Side-chain swaps in an antibody against platelet factor 4

Target, rat platelet factor 4: VTRASPEESDGDLSCVCVKTSSSRIHLKRITSLEVIKAGPHCAVPQLIATLKNGSKICLDRQVPLYKKIIKKLLES

Starting antibody Fv (heavy chain H:, light chain L:, each numbered sequentially): VH: EVQLVQSGAEVKKPGASVKVSCKASGYTFTDHPMHWVRQAPGQGLEWIGYIDPKFGKTTYRRKFQGRVTMTADTSTSTVYMELSSLRSEDTAVYYCARLRVTSDLRNNRDYWGQGTLVTVSS VL: DVQVTQSPSSLSASVGDRVTITCRSSQSLLDDNGNNYLSWYLHKPGKAPQLLIYEASIRESGVPDRFSGSGSGTDFTLTISSLQPEDFATYYCQQNYDAPWTFGQGTKVEIK

Computed backbone of the complex, before any changes:
């Protein structure tokens, strides 16, 4: 899902995730999960989790559990 | 050129409420949670809580539960923190901040507002 | 809640001195990926806090390389290799592993 706001800057036109550092984060630490579909501004789907501590992290698409979740969400 | 601009200083009496605003610019407002941190005179930094403006999710430090409300207006890219039932101990400089924890996201730098002094006095 | 405790509470130092501040957490801040959820801040009166170090050891952009962070799990250190006039300030460690986020009580670094 791609979003825009009235205050959106030029930076919104590129991939949000620059690396994944959380390939083994337990799902119990995640409060929400967002999939941004591939599109003109980012050639790969992005998996962004919000943790219970309020941080946002990028999850590794290659982790089997997350890969399955991404595939299912993209089919809808 | 991310900027967080807060509303001006407030003087309040005990028992009143205060609502501090924090207008964000220079980034996609809903991509980053906004935190509030305060410092009372002679004291250290104290985390109050955060709001995730994309989902409206809030988390508050327990001592503020029931007295603090954080809201976000995505149409103006503004976060509000309202603190009720003010006491003299609530006199502090209040900061909004977009806080860095990891390097996963583009533009994931630490940014702070200029601070808002709230004075609670009889 | 996770508590972090700094040592010392204050110190006096001269320009050019090496300064070391420690931070101890009541529980491990290390996740399964090897990331330590600890930050160091510099704070001067009248100014917003300034992030120096995140993930225990990574300098924020624009922070001089005389600032370094080390440690893992429960024990962390901020080192200023050669203190400069602008470094006289109060320093805070801050855990961001679990909400509520907590700051240490602060370490005031004063001119000798």
């Amino acid at each position: 899902v791609t979003r825009a706001s009235p205050e959106e800057s030029d930076g919104d036109l590129s991939c949000v995730c620059v690396k994944t550092s959380s390939s083994r984060i337990h799902l119990k630490r995640i409060t929400s999960l967002e999939v941004i579909k591939a599109g003109p501004h980012c050639a790969v789907p992005q998996l962004i989790a919000t943790l219970k501590n309020g941080s946002k992290i990028c999850l590794d698409r290659q982790v089997p559990l997350y890969k399955k979740i991404i595939k299912k969400l993209l089919e809808s | 050129e991310v900027q967080l601009v807060q509303s001006g200083a407030e003087v309040k009496k005990p028992g009143a409420s205060v609502k501090v605003s924090c207008k964000a610019s220079g980034y996609t407002f809903t991509d980053h949670p906004m935190h509030w941190v305060r410092q009372a005179p002679g004291q250290g930094l104290e985390w109050i809580g955060y709001i995730d403006p994309k989902f409206g999710k809030t988390t508050y430090r327990r001592k503020f539960q029931g007295r603090v409300t954080m809201t976000a207006d995505t149409s103006t890219s503004t976060v509000y923190m309202e603190l009720s039932s003010l006491r003299s101990e609530d006199t502090a400089v209040y900061y909004c901040a977009r806080l860095r924890v990891t390097s996963d996201l583009r533009n994931n730098r630490d940014y702070w507002g200029q601070g808002t002094l709230v004075t609670v006095s009889s | 809640d996770v508590q972090v405790t700094q040592s010392p509470s204050s110190l006096s130092a001269s320009v050019g001195d090496r300064v070391t501040i420690t931070c101890r957490s009541s529980q491990s801040l290390l996740d399964d990926n090897g990331n330590n959820y600890l930050s160091w801040y510099l704070h001067k009166p009248g100014k917003a806090p300034q992030l120096l170090i995140y993930e225990a050891s990574i300098r924020e952009s624009g922070v001089p390389d005389r600032f370094s962070g080390s440690g893992s799990g429960t024990d962390f250190t901020l080192t200023i290799s050669s203190l400069q006039p602008e470094d006289f300030a109060t320093y805070y460690c801050q855990q961001n592993y679990d909400a509520p986020w907590t700051f240490g009580q602060g370490t005031k670094v004063e001119i000798k």

Every structure and binding effect described here is computed, not measured.

1. Problem: What do H:P33→E in CDR-H1 and L:D32→Q in CDR-L1 do to the starting design? Solution: Predicted affinity holds level, so the starting design remains the incumbent. H:E33 forms a salt bridge with target K56, which proline only rested against. L:Q32 trades a hydrogen bond to target H26 for one to the R24 backbone. The pose shifts and H:Y50 leaves target N53 and G54, perhaps offsetting any gain.

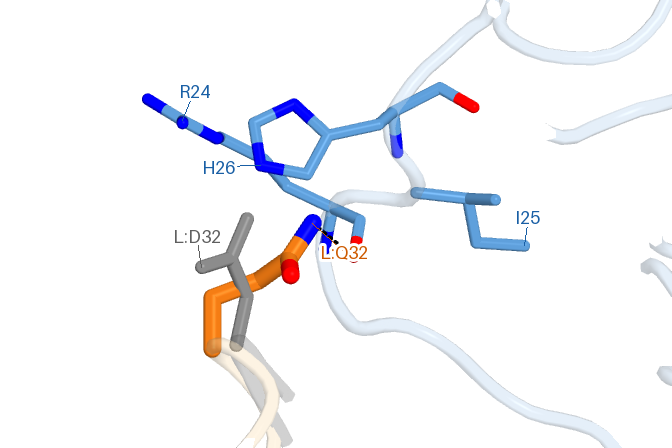
L:D32→Q near target R24 and H26, with the old binder laid onto the new pose, the old side chain gray, the new orange and target residues blue. Throughout, dashed lines are the polar contacts of just the one model drawn; a bond that most other predictions lack is treated as absent in the text.

2. Problem: How does a candidate with H:K54→R in CDR-H2 and L:D32→Y fare? Solution: Predicted affinity falls slightly, and the incumbent stays. H:K54 had a salt bridge with target E34, and L:D32 a hydrogen bond to target H26. The new complex cannot be placed reliably, so the cause is unclear.

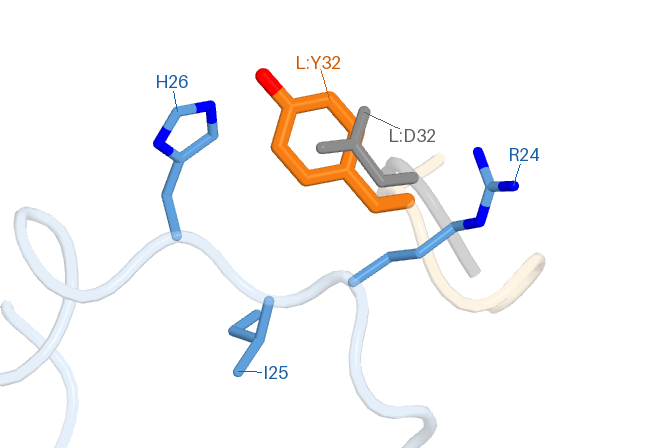
L:D32→Y beside target R24, I25 and H26.

3. Problem: What follows from H:P33→F alone? Solution: Predicted affinity hardly moves, and the swap is dropped. The ring lies against target T50 and G54, whereas proline touched K56. The binder shifts, bringing H:D31 near the like charge of target E34 and breaking the bond from H:R106 to target S14, which may cancel the new packing.

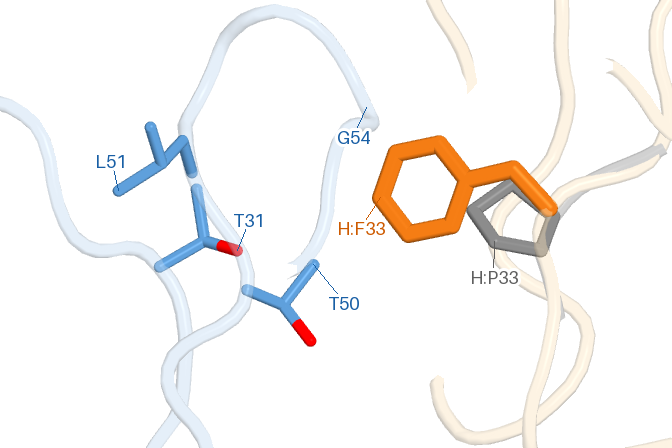
H:P33→F near target T50 and G54, with the old binder overlaid on the new pose.

4. Problem: What happens with H:F55→H in CDR-H2 plus H:D104→V in CDR-H3? Solution: Predicted affinity falls, so neither is kept. H:F55 had leaned on target S32, while H:D104 made a salt bridge with target K19 and hydrogen bonds to V18, K19, S21 and C58. Disturbing that network could be costly, but the new pose is too uncertain to blame either swap.

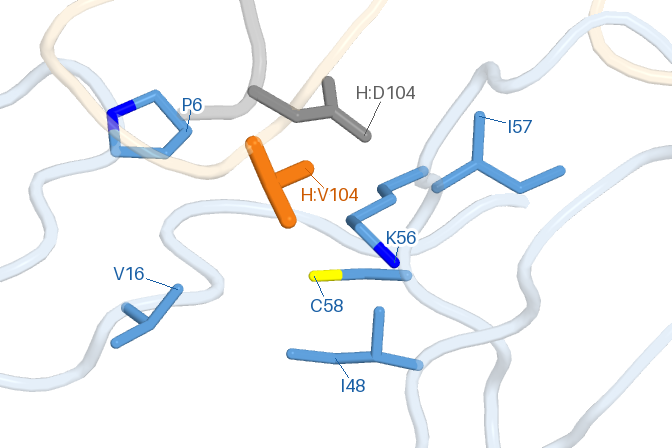
H:D104→V near target I57 and C58, with the old binder overlaid on the new pose.

5. Problem: How does H:D104→Y, paired with L:Y37→F in CDR-L1, compare? Solution: Predicted affinity rises, and this candidate becomes the incumbent. In a shifted pose, H:Y104 gives up the salt bridge, keeps the backbone bond with target V18 and spreads across K19, T20, S21, I57 and C58. A broad ring may suit this patch better than a charge. L:37 only grazes the target before and after, though its share cannot be separated.

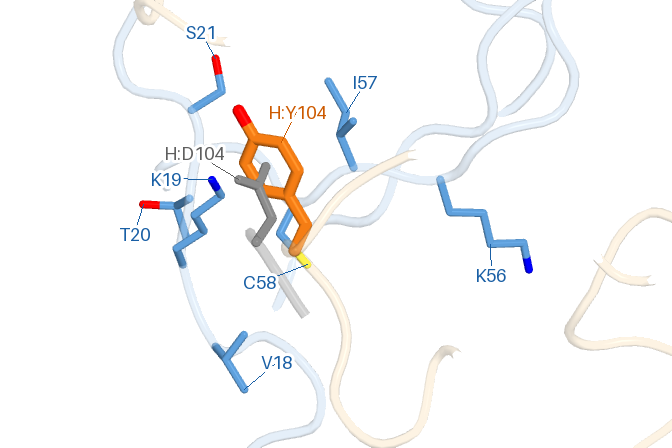
H:D104→Y among target K19, T20, S21, I57 and C58.

6. Problem: What is the effect of H:Y50→S in CDR-H2? Solution: The candidate falls in predicted affinity and is set aside. Tyrosine hydrogen-bonded to the backbone of target K52 and covered N53 and G54. Serine, probably too short to reach this turn, makes no lasting contact, and the binder shifts.

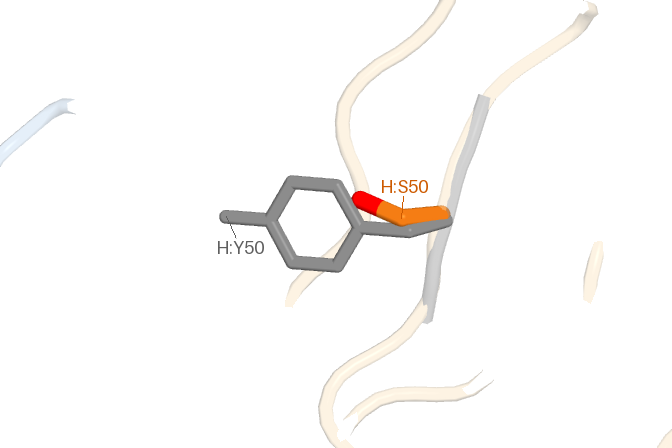
H:Y50→S, with the old binder overlaid on the new pose and no target residue near enough to draw.

7. Problem: Where does H:R100→P in CDR-H3 lead? Solution: Predicted affinity rises, and the swap joins the incumbent. Arginine had no stable partner on the target, whereas proline nestles against target G54 and S55. As the pose adjusts, H:L105 gains target V16 and H:V101 leaves target S55. Proline may also help by stiffening the loop.

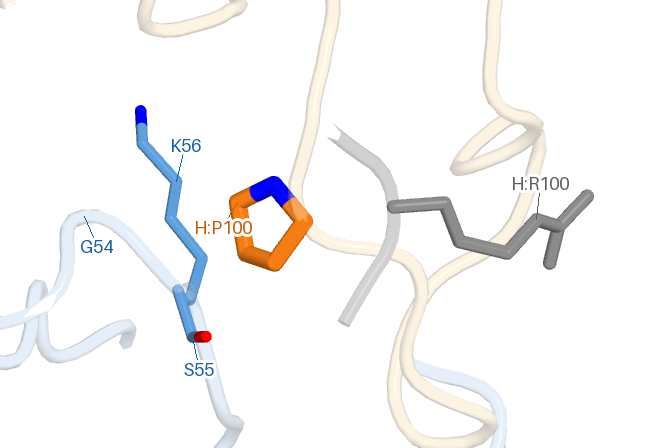
H:R100→P beside target G54, S55 and K56.

8. Problem: What does L:Y97→G in CDR-L3 do? Solution: It leaves predicted affinity about the same, and the incumbent stands. Tyrosine lay against target R29 and bonded to it through its own backbone. Glycine makes a backbone bond to target N53 instead, which suggests the ring is dispensable.

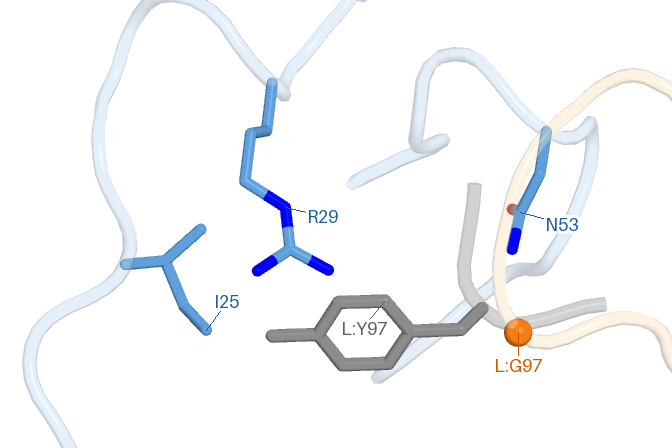
L:Y97→G near target I25, R29 and N53.

9. Problem: How does the incumbent respond to H:L105→T in CDR-H3? Solution: Predicted affinity falls, so leucine stays. Leucine touched target V16, K56, I57 and C58, but threonine reaches only V16 and K56. A shorter, more polar side chain probably covers this largely nonpolar surface less well.

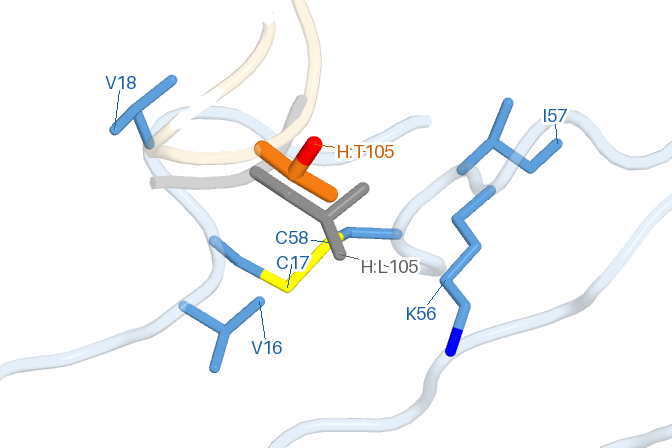
H:L105→T near target V16, K56, I57 and C58.

10. Problem: What comes of H:R106→H, next along the loop? Solution: There is a fall in predicted affinity, and arginine is retained. Histidine preserves the backbone pairing with target V16 and the contact with V18, but loses the hydrogen bonds to S14 and the C15 backbone. Arginine's reach and hydrogen-bond donors appear to matter here.

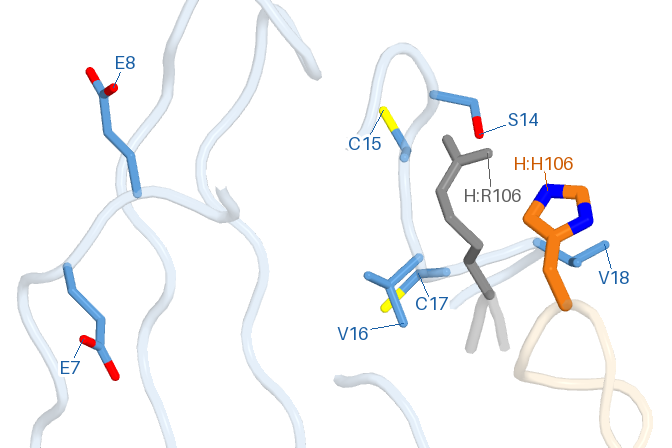
H:R106→H beside target S14, C15, V16 and V18.

11. Problem: What about H:R106→N together with L:W101→Y in CDR-L3? Solution: Predicted affinity falls steeply, and both are discarded. The swaps remove the arginine that bonded to target S14 and C15 and the tryptophan that bonded to the backbone of target N53. No trustworthy pose emerges to show what replaces those bonds or which swap costs more.

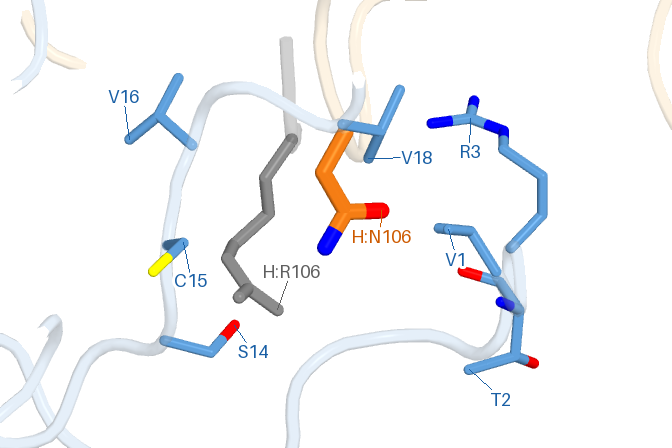
H:R106→N near target S14, C15, V16 and V18.

12. Problem: How do H:Y50→H and the CDR-L1 swap L:N33→G perform together? Solution: Predicted affinity is essentially unchanged, as is the choice of incumbent. H:H50 still touches target G54 but not K52 or N53, and L:G33 loses asparagine's contact with target S21. New contacts, from H:H35 to target G54 and H:D52 to target S32, may compensate.

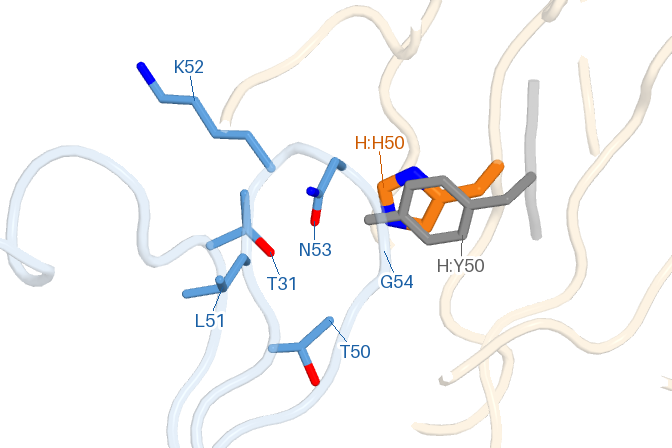
H:Y50→H beside target K52, N53 and G54.

13. Problem: What results from combining H:P33→F with L:W101→H? Solution: Predicted affinity rises, and both are carried forward. H:F33 covers target T50, N53 and G54, where proline met G54 and K56. L:H101 rests against target N53 instead of bonding to its backbone, and the shifted pose lets L:D32 bond to target H26. The two rings may fit this turn jointly. H:P33→F alone was neutral, but in an earlier background, so neither swap can take sole credit.

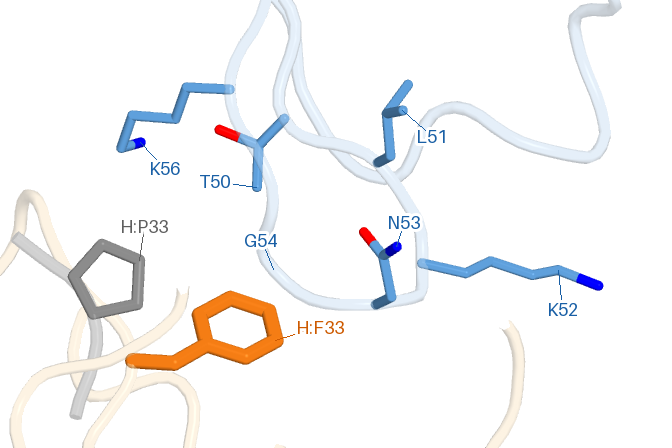
H:P33→F among target T50, N53, G54 and K56.

14. Problem: What does H:L105→T do in this incumbent? Solution: Once more predicted affinity falls, and the swap is rejected. Leucine touched target V16 and K56, while threonine holds only V16. H:P100 also loses target G54 and S55, hinting that leucine helps seat the whole loop.

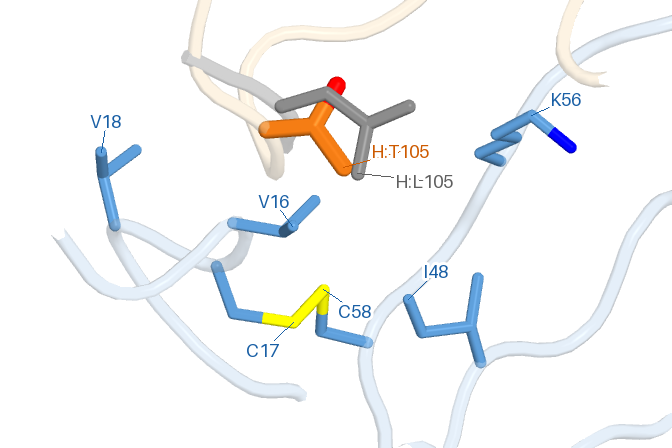
H:L105→T near target V16, K56 and C58.

The best design is candidate 13, which carries H:P33→F, H:R100→P, H:D104→Y, L:Y37→F and L:W101→H. Its predicted affinity is far above that of the start, and its interface is modelled with moderate confidence.

Final sequence: VH: EVQLVQSGAEVKKPGASVKVSCKASGYTFTDHFMHWVRQAPGQGLEWIGYIDPKFGKTTYRRKFQGRVTMTADTSTSTVYMELSSLRSEDTAVYYCARLPVTSYLRNNRDYWGQGTLVTVSS VL: DVQVTQSPSSLSASVGDRVTITCRSSQSLLDDNGNNFLSWYLHKPGKAPQLLIYEASIRESGVPDRFSGSGSGTDFTLTISSLQPEDFATYYCQQNYDAPHTFGQGTKVEIK

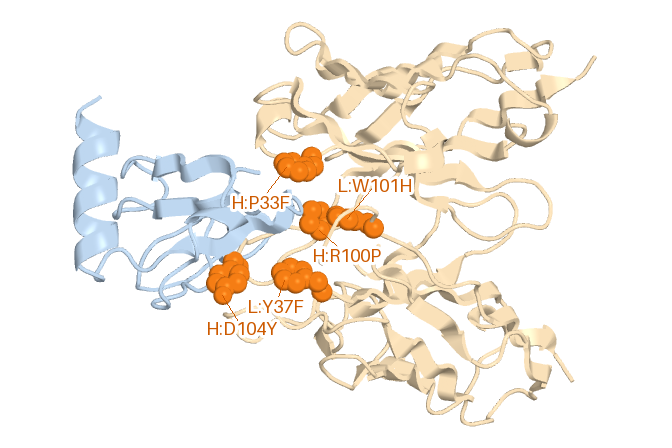
The whole final complex, with the target pale blue, the binder pale orange and side chains that differ from the start as orange spheres.

Against this target, the predictions favor a CDR-H3 whose backbone pairs with target V16 and V18 while its side chains cover the surface nearby. Single swaps support proline at H:100 against target G54 and S55, leucine at H:105 against target V16 and K56, and arginine at H:106 reaching the target C15 backbone. Tyrosine at H:104, spanning target K19 to S21, I57 and C58, is favored in company with L:F37.

Around the target's K52 to G54 turn, the predictions favor rings: tyrosine at H:50, and phenylalanine at H:33 paired with histidine at L:101. The final model also retains polar links from H:K54 to target E34 and from L:D32 to target H26, though neither was tested alone.

The predictions argue against serine at H:50, threonine at H:105 and shorter side chains at H:106. They also disfavor the pairs H:F55→H with H:D104→V and, most strongly, H:R106→N with L:W101→Y.